# Side-chain swaps in a minibinder against the HigA antitoxin

The target was the HigA family addiction module antitoxin from Dyella.

Target sequence: MCLTQLDPRLDVDPDTPLRRPGDVLLHDYMLPRDLSAAQLGRRTGVRASHLKGITLGTRRITPEIALRLACALEPTAFYWMALQWRFDLEKTQQQLTSRRASPKRASE

Starting binder: GPPPSEEEIEDAAFVMQVLVYRFRRGEISAEEAKRRLRESGLSPRAKREGLRLLLANFERFGDEDLSVEALNLTQEFKEEIAAMQ

In silico complex, binder last:
């Protein structure tokens, strides 16, 4: 149950756009529960500014943050880490493929 | 006045992010979103830089769920902030 498949029942619909972890946190968990960054911060012990950074994409979900989120929200720490992990891996793959396929040297 | 701190810029971006998302969810109108932006207490300079950060984030991450209406709202935010100085 590694990077390739964390749970056979996880949704891997190829037509679903890649979602960054901060978008999932804000859109799927905070807004439907009417949770502000301050309220979630108090429930998790994470600074509200750090949570805001995660939602904006300027900060990553670390293992400590994932554990703290799991204390206040239904998903496990593993779920949050998997979201961050999948996003990081897929974005890095996209960057490597995009840079190497074109800029290399069509001009040779 | 002094230039906004990184935290103030992120704070403004977060406020606008929440407003856009609540608008997309049908929870507030465009007029209510603009009113909340005006009343947020953040400096116009922080709002301008925050909007720039938010829009860069949408482009960078390819947020493909943005509707035409939500994109129009961000343009209306730009106009509101310009009017604030």
């Amino acid at each position: 149950m590694c990077l390739t498949q964390l749970d056979p029942r996880l949704d891997v619909d190829p037509d679903t756009p890649l979602r960054r972890p901060g978008d999932v946190l804000l859109h799927d968990y905070m807004l439907p529960r009417d949770l502000s960054a301050a309220q979630l911060g108090r429930r998790t012990g994470v600074r509200a500014s750090h949570l805001k950074g995660i939602t904006l994409g300027t900060r990553r979900i670390t293992p400590e943050i994932a554990l703290r989120l799991a204390c206040a929200l239904e998903p496990t720490a593993f779920y949050w880490m998997a979201l961050q992990w999948r996003f990081d891996l897929e974005k890095t793959q996209q960057q490597l493929t995009s840079r190497r396929a074109s800029p290399k040297r069509a001009s040779e | 006045g002094p230039p906004p701190s990184e935290e103030e810029i992120e704070d403004a971006a977060f406020v606008m992010q929440v407003l856009v998302y609540r608008f997309r969810r049908g929870e507030i109108s465009a007029e209510e979103a603009k009113r909340r932006l005006r009343e947020s207490g953040l400096s116009p300079r922080a709002k301008r830089e925050g909007l720039r950060l938010l829009l860069a984030n949408f482009e960078r991450f390819g947020d493909e769920d943005l509707s035409v209406e939500a994109l129009n709202l961000t343009q209306e935010f730009k106009e509101e902030i310009a009017a604030m100085q």

All structures and outcomes described here were computed, and none was measured.

## Step 1: A13M+Q17N+Y21D

With A13M+Q17N+Y21D, the binder was predicted to bind far worse than the parent sequence, meaning the best design so far, here the starting binder. Originally, binder A13 lay against target L56, Q17 hydrogen-bonded to target T55, and Y21 bonded to target D23 while covering target L26, H27 and L31. The variant could not be placed reliably. An aspartate at 21 may have clashed in charge with target D23, besides giving up the ring. The swaps were discarded.

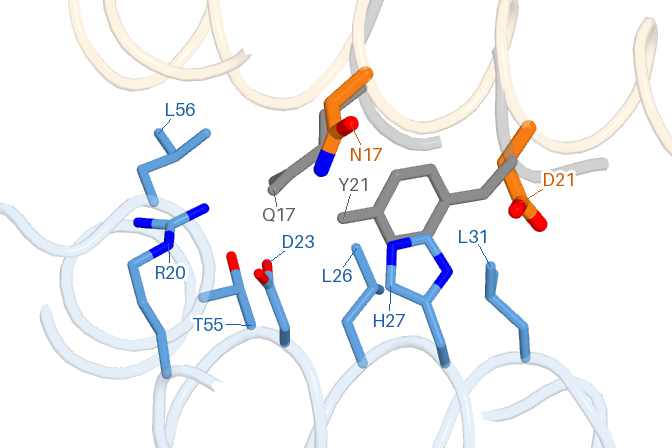
Binder Y21D and Q17N, with old side chains gray and new ones orange, near target D23, L26, H27 and T55 in blue. These views use one predicted model apiece and draw its polar contacts as dashes; the discussion ignores those that don't recur across predictions.

## Step 2: A13I+Q17V+L54M

Swapped into the parent sequence, A13I+Q17V+L54M severely impaired predicted binding and was dropped. All three binder positions had touched target L56, though L54 only grazed it. No dependable binding mode emerged. Valine cannot make the side-chain hydrogen bonds that glutamine offered target T55, which may have contributed.

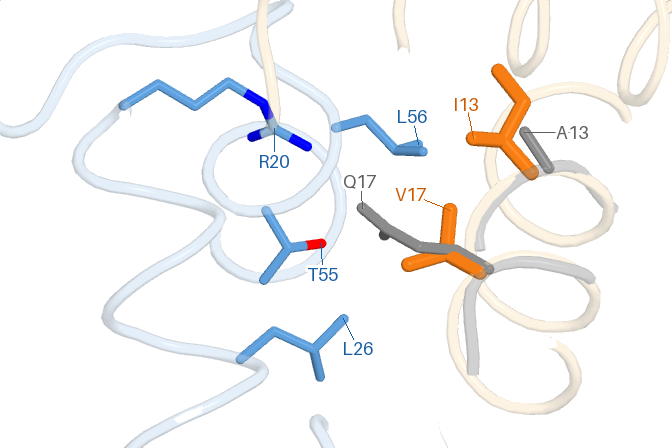
Binder Q17V and A13I, overlaid on the earlier pose, with target L26, T55 and L56.

## Step 3: D11E+R25E+N57D

With D11E+R25E+N57D engineered in, the target was expected to find the binder a much looser partner. Binder E11 kept the salt bridge to target K52, but E25 lost the arginine's contact with target L31. Binder D57 traded a hydrogen bond to the target L56 backbone for a salt bridge with target R20, and Y21 lost its bond to target D23. The new charge pair apparently did not repay these losses, and the parent sequence stood.

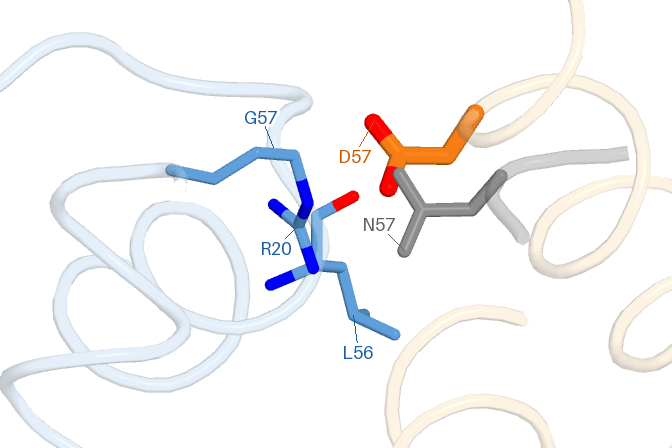
Binder N57D with target R20, L56 and G57.

## Step 4: F14L+Y21H+N57S

When F14L+Y21H+N57S was made, the binder bound far worse in the prediction. Binder F14 had rested on target A37, K52 and T55, while Y21 and N57 supplied hydrogen bonds. Each replacement was smaller and may have fallen short of its partners, but the complex was too uncertain to tell. None was kept.

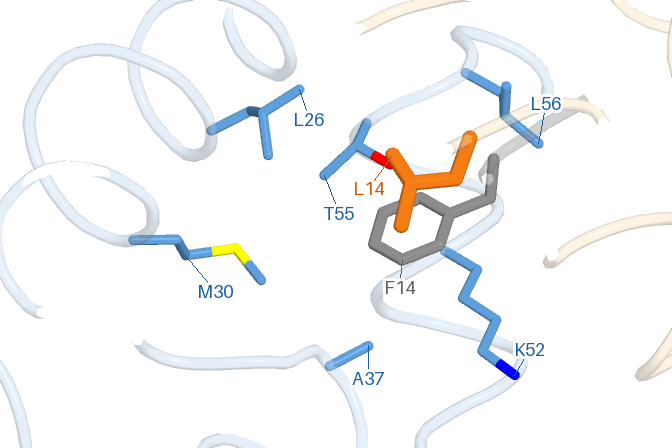
Binder F14L with target A37, K52, T55 and L56.

## Step 5: A13M+F61Y+E64W

Introduced into the parent sequence, A13M+F61Y+E64W impaired computed binding and was set aside. Binder M13 still met target L56. Y61 retained the ring's contacts with target R20, G57 and F87 and added a hydrogen bond to that glycine's backbone, while W64 newly reached target P17 and L18. However, binder Q17 lost its bond to the target T55 backbone, a loss that may have outweighed the gains.

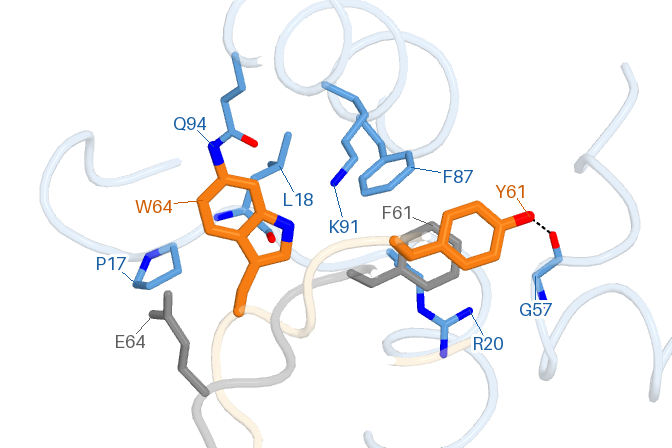
Binder F61Y and E64W with target P17, L18, R20, G57 and F87.

## Step 6: Q17D+R22Y+N57D

Carrying Q17D+R22Y+N57D, the binder was modelled as a looser partner for the target. It also sat differently: binder D17 and D57 both paired with target R59, replacing the hydrogen bonds to target T55 and L56. Binder Y22 lost the arginine's salt bridge with target D34. The added acids may have drawn the binder into a poorer arrangement, and the parent sequence was retained.

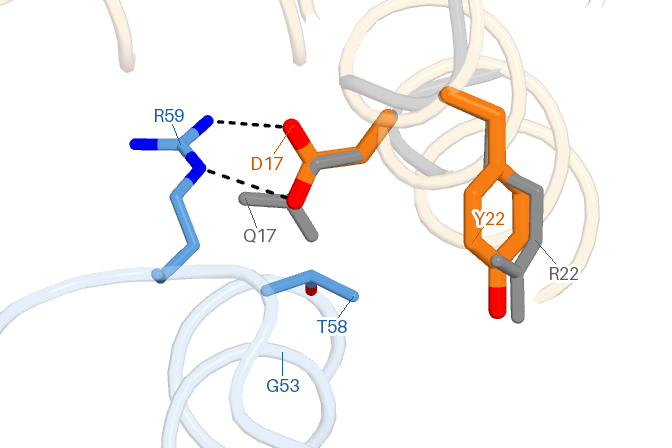
Binder Q17D and R22Y with target G53, T58 and R59, the old binder overlaid on the new pose.

## Step 7: Q17M+Y21D+R25E

With Q17M+Y21D+R25E, the binder was expected to bind far worse, and the swaps were rejected. It found no convincing position on the target. Binder Y21 and R25 had both leaned on target L31, a greasy surface poorly suited to carboxylates. Methionine at 17 also lacked the amide that had bonded to target T55, so any of these swaps could have hurt.

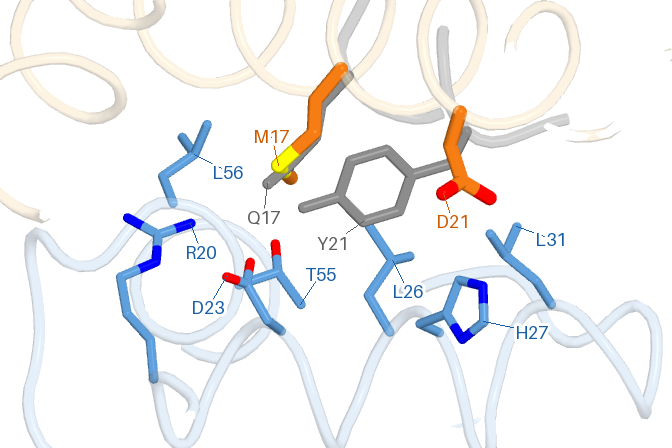
Binder Q17M and Y21D with target D23, L26, L31 and T55.

## Step 8: E7N+R22Y+R60W

Placed in the parent sequence, E7N+R22Y+R60W sharply weakened predicted binding and was not kept. Binder E7 had only brushed target S49, as binder R60 had target G57 and K91, whereas R22 formed a salt bridge with target D34. Losing that bridge or accommodating a bulky tryptophan might have been costly, but there was no trustworthy complex to show which.

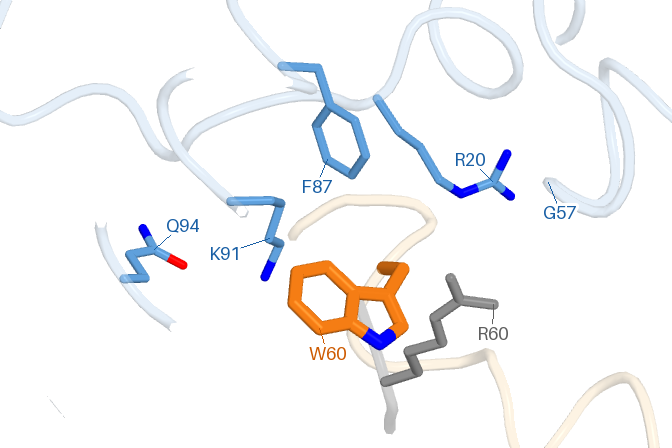
Binder R60W, overlaid on the earlier pose, with target G57, F87 and K91.

## Step 9: F14A+R25E+N57S

Once F14A+R25E+N57S was built in, the target was predicted to find the binder a far looser partner. Its placement became uncertain. Alanine removed the ring that had covered target A37, K52 and T55, glutamate reversed the charge beside target L31, and serine may have been too short to reach the target L56 backbone. The parent sequence stayed.

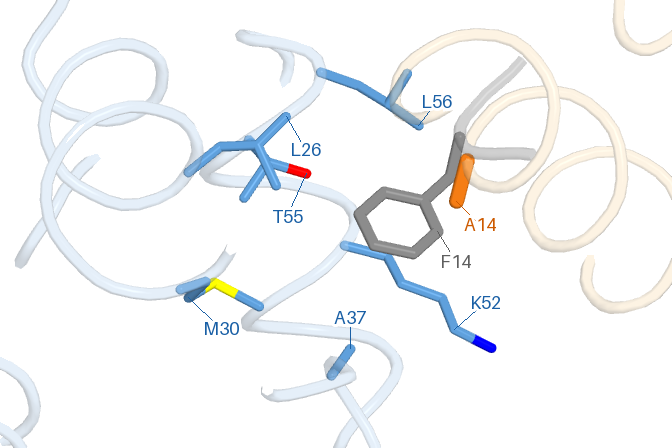
Binder F14A with target A37, K52 and T55.

## Step 10: D11L+F14W+Q17N

When D11L+F14W+Q17N was made, the binder was computed to bind far worse, and the variant was discarded. No reliable complex formed. Leucine could not replace binder D11's salt bridge to target K52. Tryptophan may have crowded the space that F14 occupied, and asparagine, one carbon shorter than glutamine, may have held its amide too far from target T55.

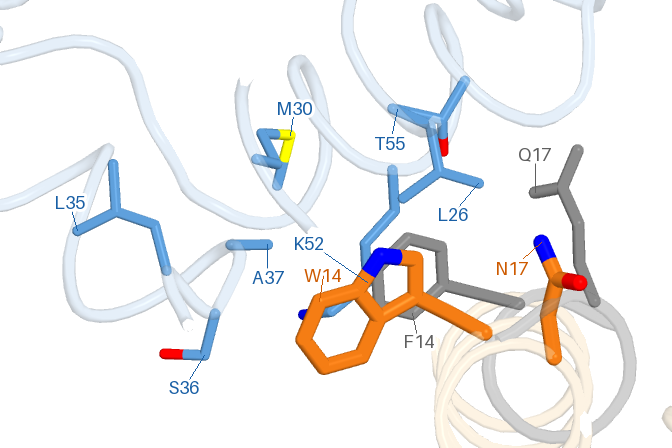
Binder F14W and Q17N with target L26, A37, K52 and T55.

## Step 11: D11S+R25H+E64L

Swapped into the parent sequence, D11S+R25H+E64L impaired modelled binding and was dropped. Binder S11 met target K52 with a hydrogen bond instead of a salt bridge, H25 let go of target L31, and position 64 still made no lasting contact. Binder Q17 and Y21 also lost their bonds to the target T55 backbone and target D23, respectively. New packing against target S49 and L31 elsewhere apparently did not compensate.

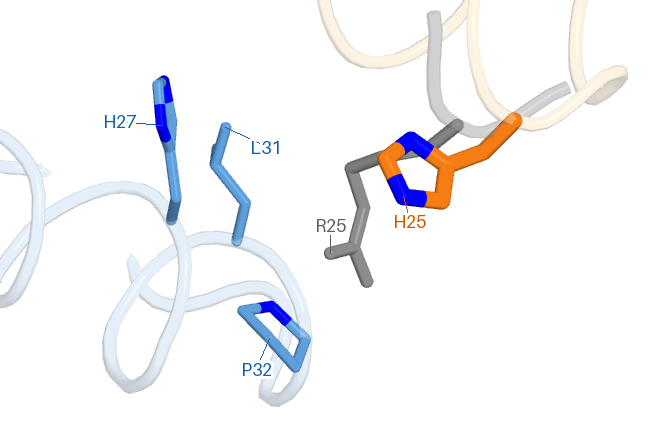
Binder R25H with target H27, L31 and P32.

## Step 12: N57W+R60Y+F61E

Engineering in N57W+R60Y+F61E gave the target a much looser predicted partner. Binder N57 had bonded to the target L56 backbone, and F61 had lain against target R20, G57 and F87. Large rings at binder 57 and 60 may have obstructed this close approach, but without a credible complex no single swap could be blamed. The starting binder remained the parent sequence.

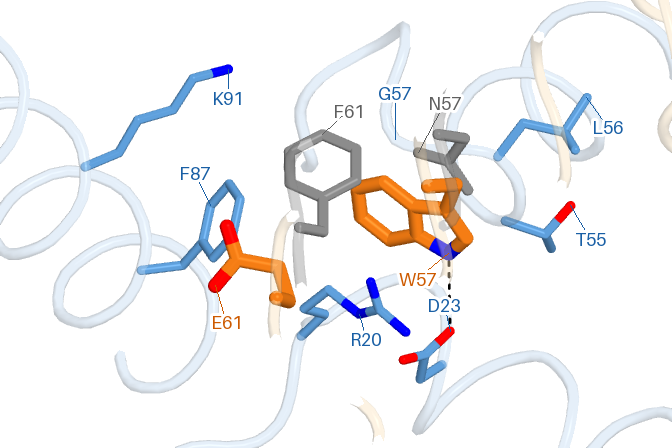
Binder N57W and F61E with target R20, L56, G57 and F87.

## Step 13: N57Q+R60K+D63S

With N57Q+R60K+D63S, the binder was predicted to bind better. The longer binder Q57 kept the hydrogen bond to the target L56 backbone, reached the backbone of target G57 too, and nestled against target L56 and T58. Binder S63 removed a negative charge from beside target D23, while K60 only skimmed target K91.

Greater reach and less repulsion plausibly helped, although the swaps were not tested separately and some contacts disappeared, including binder Y21's bond to target D23. This variant became the parent sequence.

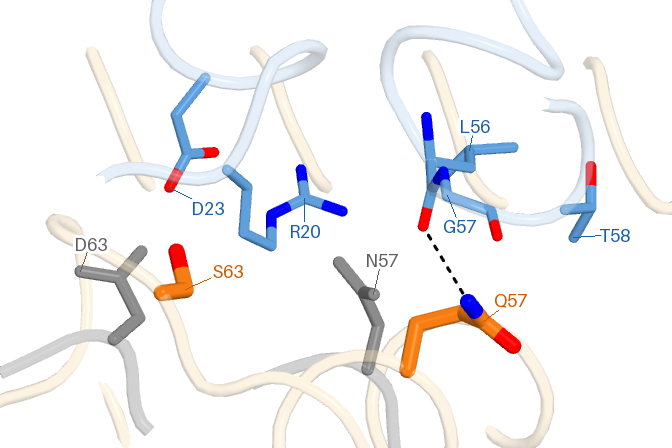
Binder N57Q and D63S with target D23, L56, G57 and T58.

## Step 14: D11E+F61E+D65Q

Added to the new parent sequence, D11E+F61E+D65Q boosted predicted binding. Like the phenylalanine before it, binder E61 lay against target R20 and F87, but it also formed salt bridges with target R20 and R60 and a backbone hydrogen bond to target K91. Binder E11 stayed paired with target K52, and Q65 rested on target H27, to which D65 had hydrogen-bonded. Binder Y21 gained bonds to target R20 and D23, while E10 lost its bridge to target R59.

An acid seemed well suited to this basic patch. F61E had also appeared in step 12, so that setback may have reflected the accompanying swaps. All three swaps were carried forward.

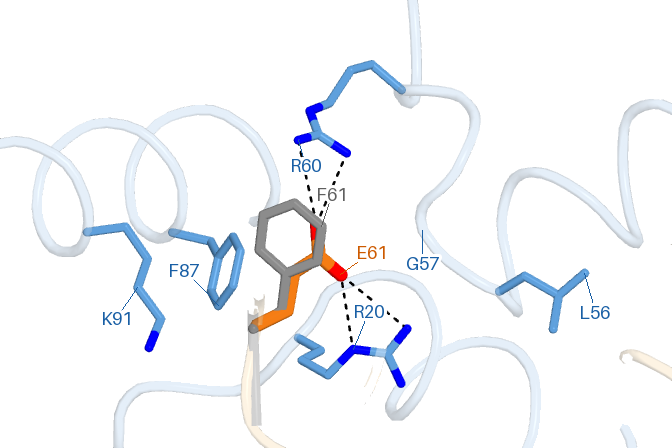
Binder F61E with target R20, R60, F87 and K91.

## Step 15: R25K+K60A+S63V

With R25K+K60A+S63V engineered in, the target was expected to find the binder a far looser partner. Binder R25 had by now been hydrogen-bonding to target H27 and lying along target L31 and P32. Lysine kept the charge but none of these contacts, suggesting that arginine's broad guanidinium group mattered. Binder V63 lost serine's bond to target D23, and Q17 loosened its hold on target T55. A60 removed a like charge near target R60, but any benefit was outweighed. The swaps were rejected.

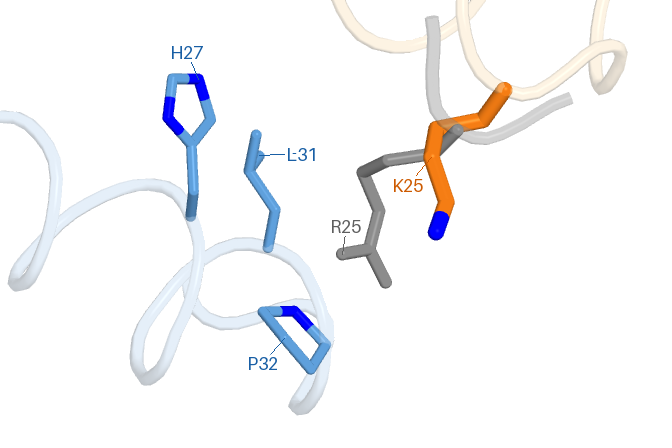
Binder R25K with target H27, L31 and P32.

## Step 16: E11D+E64R+Q65M

Introduced into the parent sequence, E11D+E64R+Q65M impaired computed binding and was left behind. Binder D11 still paired with target K52. R64 gave up glutamate's salt bridge with target R19 and touched target P17 instead, while M65 left target H27. Nearby, binder E61 lost its bridge to target R60 and S63 its bond to target D23, so the altered loop may have unsettled its neighbours.

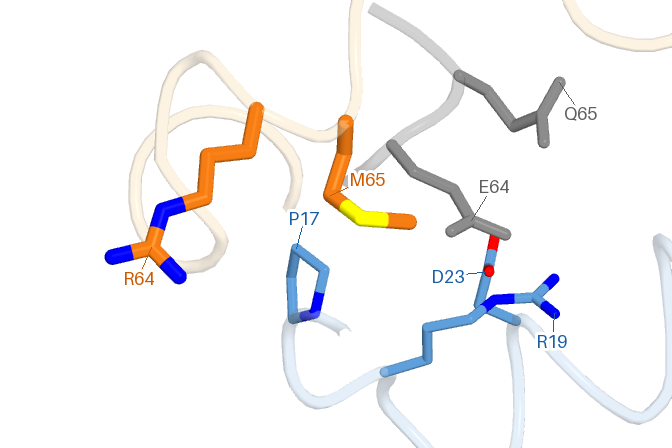
Binder E64R and Q65M with target P17, R19 and D23, the old binder overlaid on the new pose.

## Step 17: E10D+E11I+Y21R

When E10D+E11I+Y21R was made, the binder was predicted to bind far worse, and the parent sequence was kept. The variant had no well-defined placement. The shorter binder D10 may have missed the hydrogen bond to target T58, and I11 could not form a salt bridge with target K52. Arginine at 21 replaced a well-packed ring with a positive charge that target R20 might repel.

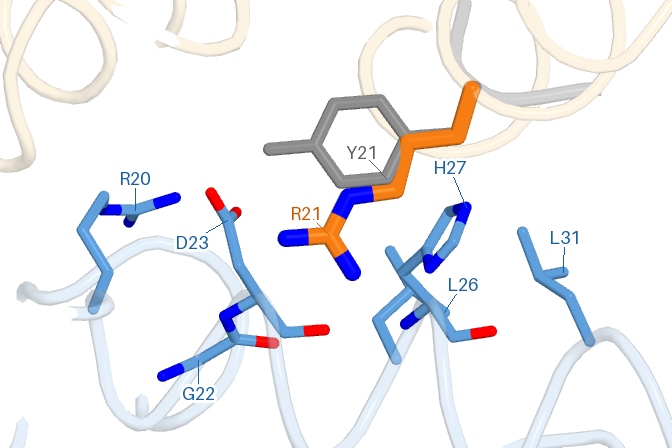
Binder Y21R, overlaid on the earlier pose, with target R20, D23, L26 and L31.

## The final design: D11E+N57Q+R60K+F61E+D63S+D65Q

The best design combined the swaps of steps 13 and 14. It was predicted to bind far better than the starting binder, with a confidently modelled interface.

Final sequence: GPPPSEEEIEEAAFVMQVLVYRFRRGEISAEEAKRRLRESGLSPRAKREGLRLLLAQFEKEGSEQLSVEALNLTQEFKEEIAAMQ

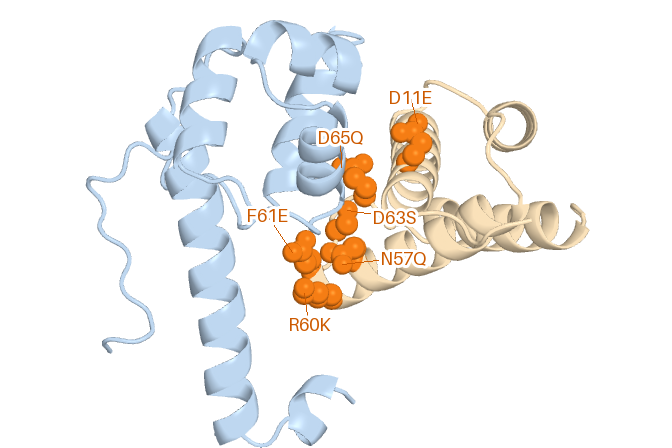
The final complex, with the target pale blue, the binder pale orange and side chains differing from the start as orange spheres.

## What the predictions favored

On the binder's first helix, the predictions favored keeping the aromatic F14 against target A37, K52 and T55, the amide of Q17 bonded to target T55, and Y21 spanning polar target R20 and D23 and hydrophobic target L26 and L31. Around these sat acids at 10 and 11, facing target T58 and K52, and arginines at 22 and 25, facing target D34 and H27.

On the third helix and following loop, they favored glutamine at 57 for the target backbone at L56 and G57, glutamate at 61 for target R20 and R60, a small neutral hydroxyl at 63 beside target D23, and glutamate at 64 for target R19.

The predictions argued against replacing binder F14, Q17, Y21 or R25, putting large rings at binder 57 or 60, and gaining new contacts at the expense of established hydrogen bonds. Because every step combined swaps, these preferences remained inferences about individual positions.